The target was a bacterial HicB family antitoxin from a type II toxin-antitoxin system, with the sequence: MKLRDQYLKIVEWSEEDLCYVGSIPGWIGACCHGEEEQKVYRELCQILDEWIELYQQDGKPLPRATAGKS

The starting binder was a nanobody with the sequence: EVQLVESGGGLVQPGGSLTLSCAASGSDSIFNYMAWYRQAPGKKRELVAGITFLGRASYMDSVKGRFTISRDNAKNSVYLQMNSLRAEDTAVYYCAAAVLGGAGWDYWGQGTLVTVSS

A model of the two together, with the target as the first chain:
Amino acid sequence: MKLRDQYLKIVEWSEEDLCYVGSIPGWIGACCHGEEEQKVYRELCQILDEWIELYQQDGKPLPRATAGKS
Amino acid sequence: EVQLVESGGGLVQPGGSLTLSCAASGSDSIFNYMAWYRQAPGKKRELVAGITFLGRASYMDSVKGRFTISRDNAKNSVYLQMNSLRAEDTAVYYCAAAVLGGAGWDYWGQGTLVTVSS
Repeated sequence: MKLRDQYLKIVEWSEEDLCYVGSIPGWIGACCHGEEEQKVYRELCQILDEWIELYQQDGKPLPRATAGKS
Repeated sequence: EVQLVESGGGLVQPGGSLTLSCAASGSDSIFNYMAWYRQAPGKKRELVAGITFLGRASYMDSVKGRFTISRDNAKNSVYLQMNSLRAEDTAVYYCAAAVLGGAGWDYWGQGTLVTVSS
């Protein structure tokens, strides 16, 4: 299980933006967009991995998990 | 109070280039995601390109390979390099910013006009 699996990821159509928007609720927020939801989801996963790495490099605890209950 | 100010718009011939700039002032917040939108006459506003705090860029398909978004986190600035401009790129271009942990687009600029015409 990857660390990013512990966080809820949302890809939703935005009528205001006329595209799909990727977001990490409760932490990063809206952080990518695109015309194809599958591509947005892939980018959202990559962005989340980058933020996890940044927190770990800074010695910061990761936010509480929002998904991937075990 | 945060203000986003766009600049760099103007009249350019098809195939030409422009660089748009957007500077944020009055903010101590980290802008997690900054973006360029555009609105052509009689059309809805559309999201053109966005860039994360860590420098990951995303583009709408119609501008990929022609437009490049970049940012300078020290200046709270975002840029849009537009190459190979076409008539359909004519629009008012808006800068938008979302703060880390915010709810959508927290700040918007007033826009800069780009006209692509021969």

The site comprised a target helix spanning Glu43 to Tyr55, the strand residues Ile28 to His33, and loop residues including Glu15 to Asp17, Trp27 and Glu35. Both chains were numbered sequentially, without an antibody numbering scheme. All structures and changes in binding were computed, and none was tested experimentally. Each candidate was made from, and compared with, the best design so far, termed the template.

The first candidate carried Tyr33→Val/Arg56→Asn, in binder CDR1 and CDR2. The starting design could not be placed reliably on the target, so its contacts were unknown. Predicted affinity was lower, and with the candidate also unplaced, no structural explanation was available.

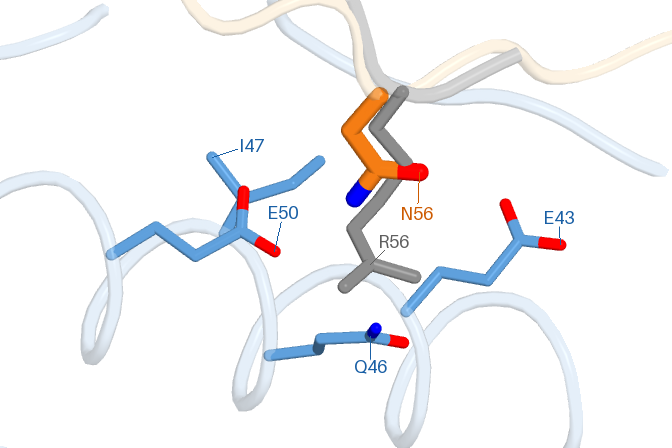
Binder Arg56→Asn near target Glu43, Gln46, Ile47 and Glu50, with the old side chain gray, the new one orange and target residues blue. These views use one predicted model apiece and draw its polar contacts as dashes; a bond that most other predictions lack is treated as absent in the text.

Ser58→Tyr/Trp105→Tyr put tyrosines into CDR2 and CDR3. Predicted affinity was essentially unchanged and the binding mode still uncertain, so the starting design remained the template.

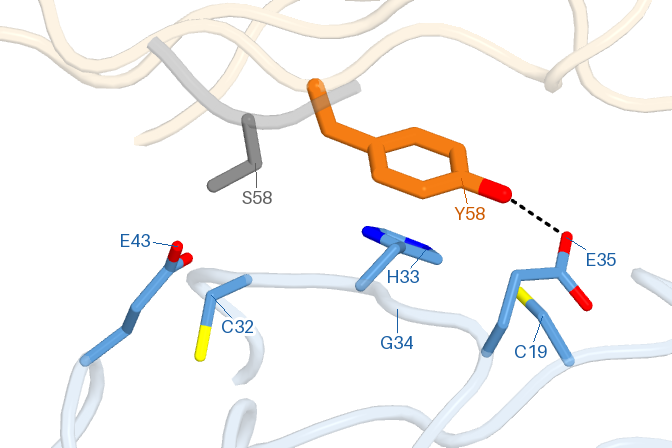
Binder Ser58→Tyr near target His33, Glu35 and Glu43.

Tyr33→Arg/Ala103→Gly added a charge to CDR1 and removed a methyl group from CDR3. The pair was expected to hurt binding, again with no dependable contacts to interpret.

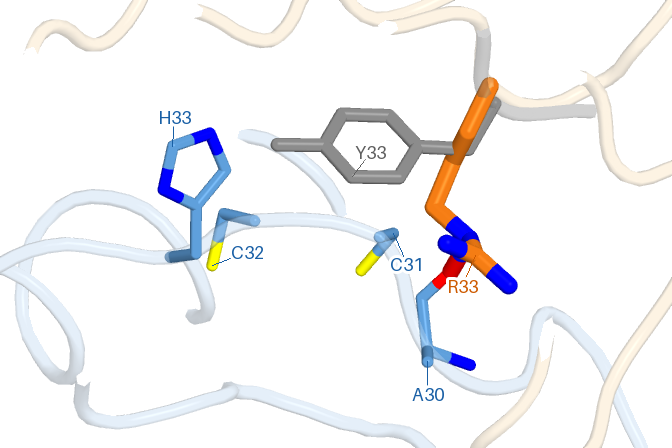
Binder Tyr33→Arg beside target Ala30 to His33.

Asn32→Gln/Gly50→Ala lengthened a CDR1 amide and added a methyl group in CDR2. Predicted affinity was far higher, and this candidate became the template. In the now well-defined complex, binder Gln32 hydrogen-bonded to the backbone of target Ile28 and Ala30 and lay against Ile28 and Trp51. Its extra reach may have mattered, although binder Ala50, which made no persistent contact, could have helped by shaping CDR2.

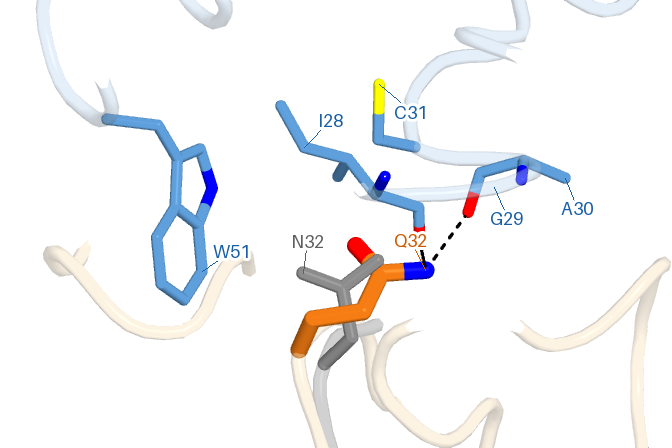
Binder Asn32→Gln with target Ile28, Ala30 and Trp51.

Arg56→Gln/Val99→Trp replaced an arginine that lay along target Gln46, Ile47 and Glu50, hydrogen-bonding to Gln46 and forming a salt bridge with Glu50. The CDR3 valine only grazed target Ile28. Predicted affinity was much lower, and the binder lost its defined position. Either the missing charge or the bulky indole could have been responsible.

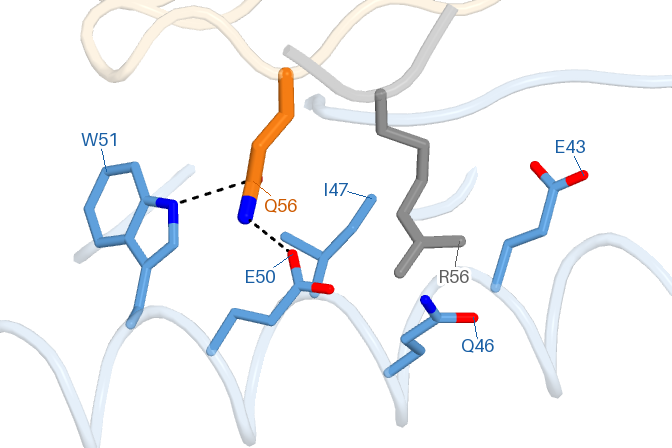
Binder Arg56→Gln with target Gln46, Ile47 and Glu50.

In Tyr33→Arg/Leu100→Glu, the original tyrosine covered target Ala30 to His33 and hydrogen-bonded to the backbone and side chain of His33. The CDR3 leucine rested on target Trp27, Ile28 and Trp51. These mutations were expected to hurt severely. No reliable complex emerged, plausibly because burying charges against these largely nonpolar surfaces is costly.

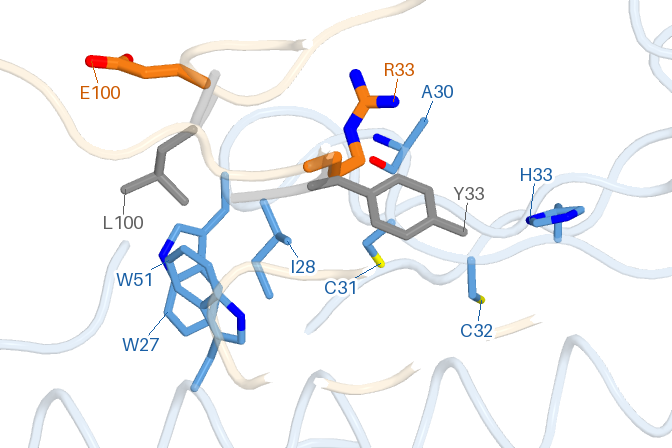
Binder Tyr33→Arg/Leu100→Glu with target Trp27, Ile28, His33 and Trp51.

Asp28→Ile/Leu54→Phe altered a CDR1 aspartate with no lasting contact and a CDR2 leucine that touched target Glu50. The pair was expected to help, and both mutations entered the template. Binder Ile28 remained unengaged, whereas Phe54 spread across target Glu50, Trp51 and Leu54. Broader coverage of the helix was the likeliest explanation, though neither mutation was examined alone.

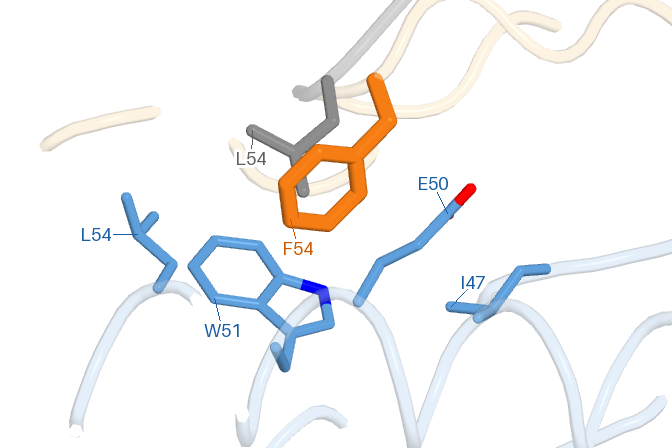
Binder Leu54→Phe with target Glu50, Trp51 and Leu54.

Phe54→Leu/Arg56→Lys withdrew that ring from the helix and exchanged the arginine bonded to target Gln46 and Glu50 for another cation. Predicted affinity fell sharply, and the binding mode became uncertain. Since binder Leu54 had earlier supported a defined complex, the result suggested that lysine's charge could not replace the geometry of a guanidinium group.

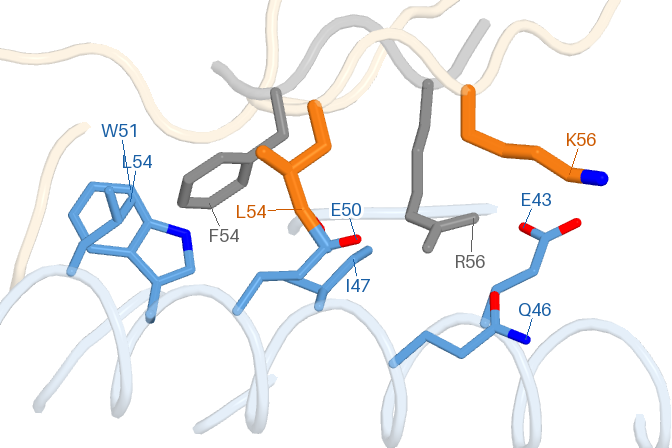
Binder Phe54→Leu/Arg56→Lys with target Gln46, Glu50, Trp51 and Leu54.

Arg56→Tyr/Leu100→Met changed the same arginine and the leucine that now contacted target Ile28 and Trp51. The outcome was a far lower predicted affinity. The methionine additionally reached target Trp27 and Tyr55, and the tyrosine hydrogen-bonded to target Glu50. However, the salt bridge and the arginine's contacts with target Gln46 and Ile47 disappeared, as did a bond from binder Lys44 to the target Glu15 backbone. These losses probably outweighed the added packing.

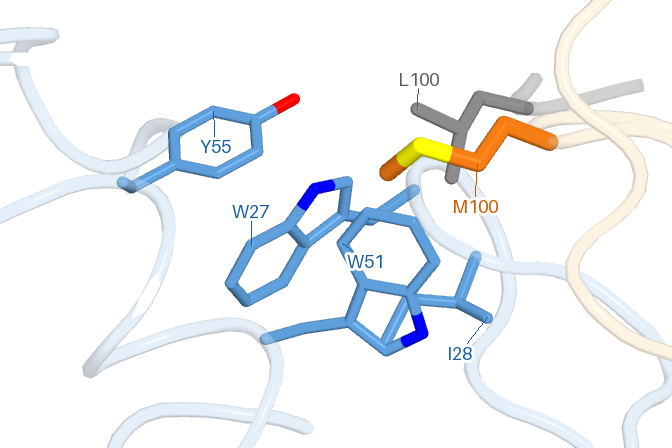
Binder Leu100→Met with target Trp27, Ile28, Trp51 and Tyr55.

Tyr33→Trp/Phe53→Met enlarged the ring bonded to target His33 and replaced a CDR2 ring resting on target Trp51. This was expected to hurt greatly, and the nanobody could no longer be placed. Tryptophan lacks tyrosine's hydroxyl and methionine lacks a flat aromatic face, so either might have spoiled the fit.

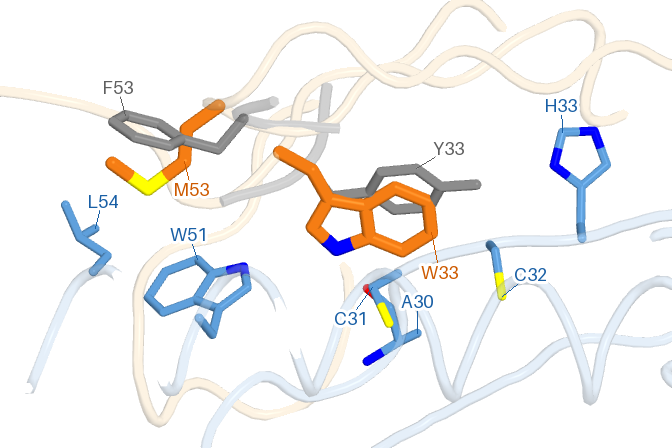
Binder Tyr33→Trp/Phe53→Met with target Ala30 to His33 and Trp51.

Tyr33→Met/Thr52→Trp involved the same strand-facing tyrosine and a CDR2 threonine set against target Ile47. Predicted affinity was again much lower, with no settled orientation. Lost hydrogen bonds and crowding beside the helix were both plausible causes.

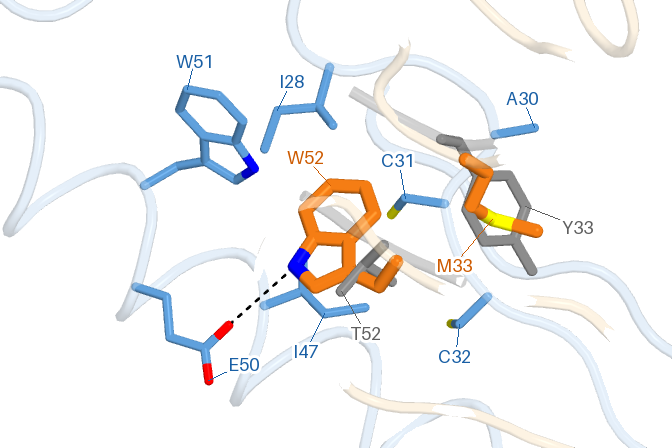
Binder Tyr33→Met/Thr52→Trp with target Cys31, Cys32, Ile47 and Trp51.

Gln32→Val/Gly101→Ala replaced the glutamine bonded to the target strand and a CDR3 glycine whose backbone paired with that of target Trp27. Predicted affinity was lower. The valine still touched target Ile28 and Trp51 but could not supply the amide's hydrogen bonds, a likely cost, while the alanine bonded through its backbone to both target Trp27 and Ile28. Elsewhere, binder Arg56 traded its bond to target Gln46 and contact with Ile47 for a salt bridge to Glu43, and binder Lys44 released target Glu15.

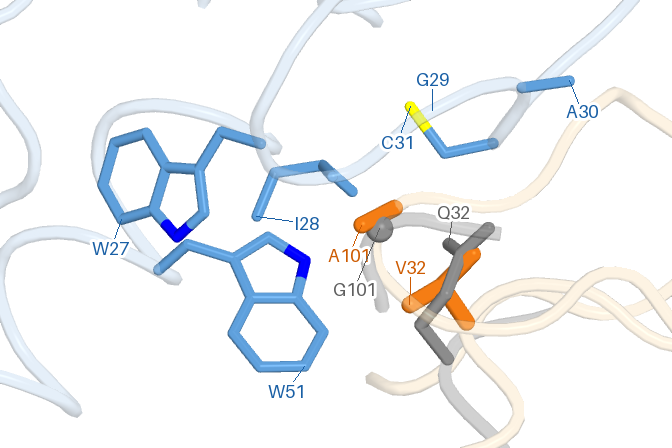
Binder Gln32→Val/Gly101→Ala with target Trp27, Ile28, Ala30 and Trp51.

Tyr33→Val/Ala50→Met shrank the tyrosine on the target strand and enlarged an alanine that only brushed target His33. The exchange was expected to hurt substantially. The valine touched only target Cys31, while the methionine covered target Ala30 to His33. The binder shifted, with its Lys44 reaching target Leu18 and its Ser58 reaching target Cys32 and His33, but its Gln32 lost the bonds to the strand. Refilling the space apparently did not compensate for the original polar contacts.

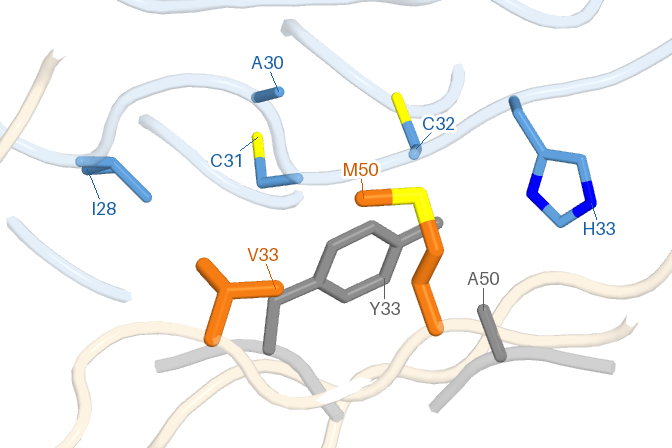
Binder Tyr33→Val/Ala50→Met with target Ile28 and Ala30 to His33.

Gln32→Phe/Phe53→Ile changed neighboring binder residues that both touched target Trp51. Predicted affinity was far lower, and the complex was poorly defined. Phenylalanine could not reproduce the glutamine's bonds to the strand, and losing the CDR2 ring may have added to the damage.

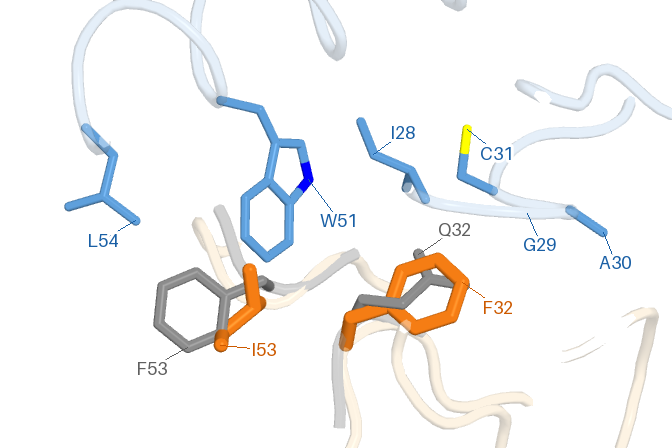
Binder Gln32→Phe/Phe53→Ile with target Ile28, Ala30, Trp51 and Leu54.

Tyr33→Arg/Phe54→Ile removed the rings lying on target Cys31 and Cys32 and on target Glu50, Trp51 and Leu54. A large drop in predicted affinity followed. No dependable placement remained, perhaps because strand and helix contacts were weakened together.

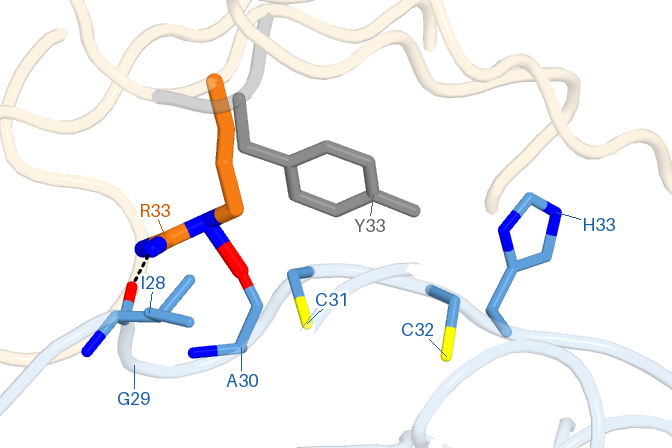
Binder Tyr33→Arg beside target Ile28 to His33.

Phe31→Ile/Ser58→Asn altered a CDR1 residue without a stable contact and a serine at the fringe of target His33. Predicted affinity was higher, and both mutations were carried forward. Binder Asn58 hydrogen-bonded to target Glu43 and the His33 backbone, suggesting that the longer amide spanned a gap between helix and strand. Binder Ile31 stayed unengaged, but its neighbor Ile30 now met target Trp51, so an indirect contribution was also possible.

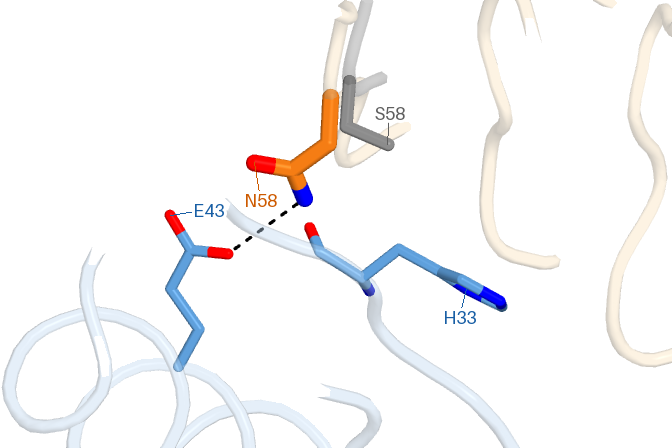
Binder Ser58→Asn with target His33 and Glu43.

Phe54→Pro/Asn58→Gly replaced the ring over target Glu50, Trp51 and Leu54 together with that bridging amide. These mutations were expected to hurt considerably. The proline fell short of target Leu54, the glycine made no lasting contact, and binder Ile30 left target Trp51. New contacts from binder Phe53 to target Leu54 and from binder Arg56 to target Glu43 were apparently insufficient compensation.

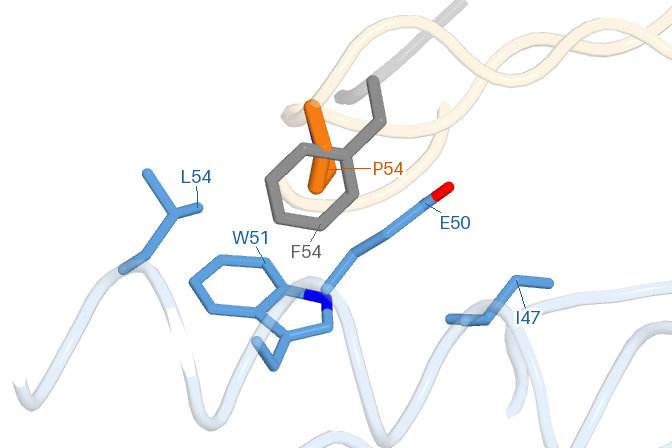
Binder Phe54→Pro with target Glu50, Trp51 and Leu54.

Gln32→Phe/Phe54→Leu replaced the amide bonded to target Ile28 and Ala30 and trimmed the side chain covering the helix. Predicted affinity was much lower, and the orientation was unresolved. Binder Phe32 was the stronger suspect, as neither candidate containing it gave a defined complex, whereas one containing binder Leu54 had.

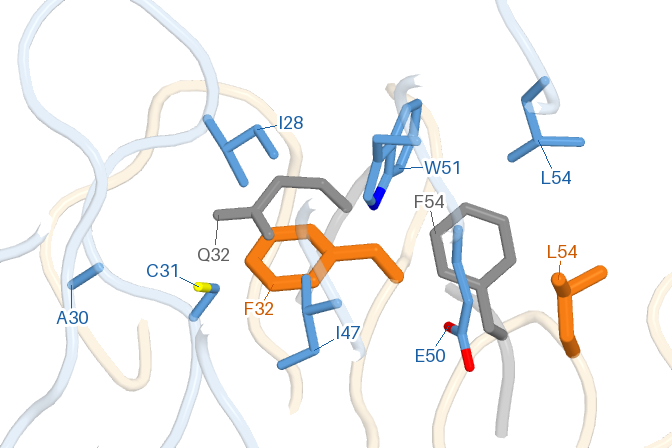
Binder Gln32→Phe/Phe54→Leu with target Ile28, Ala30, Glu50, Trp51 and Leu54.

The best design combined Asp28→Ile/Phe31→Ile/Asn32→Gln/Gly50→Ala/Leu54→Phe/Ser58→Asn, with a confidently modeled interface and far higher predicted affinity than the start. Its sequence was: EVQLVESGGGLVQPGGSLTLSCAASGSISIIQYMAWYRQAPGKKRELVAAITFFGRANYMDSVKGRFTISRDNAKNSVYLQMNSLRAEDTAVYYCAAAVLGGAGWDYWGQGTLVTVSS

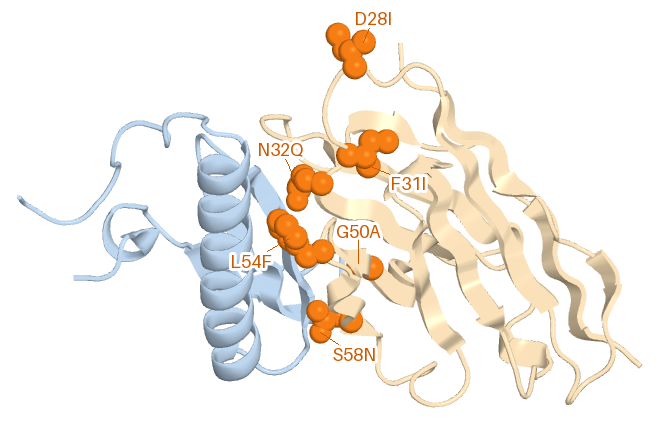
The final complex, with the target pale blue, the binder pale orange and side chains differing from the start as orange spheres.

Overall, the predictions favored a binder that hydrogen-bonded to the target strand while covering the nonpolar patch around target Trp51. The strand was engaged by binder Gln32, Tyr33 and Asn58, whose amide or hydroxyl groups reached its backbone. The patch suited aromatic rings at binder positions 53 and 54 and aliphatic side chains at 30 and 100. Along the helix, the models preferred a compact binder Thr52 against target Ile47 and binder Arg56 beside target Gln46 and Glu50. Binder Gly101 paired with the target Trp27 backbone, and the unmutated framework residues Tyr37 and Lys44 bonded to the target's acidic loop.

The predictions disfavored candidates that replaced binder Tyr33 or Arg56, even conservatively, made position 32 hydrophobic, removed the CDR2 rings, placed bulk at 50, 52 or 99, or put a negative charge at 100. Because mutations always came in pairs, each of these preferences remained an inference.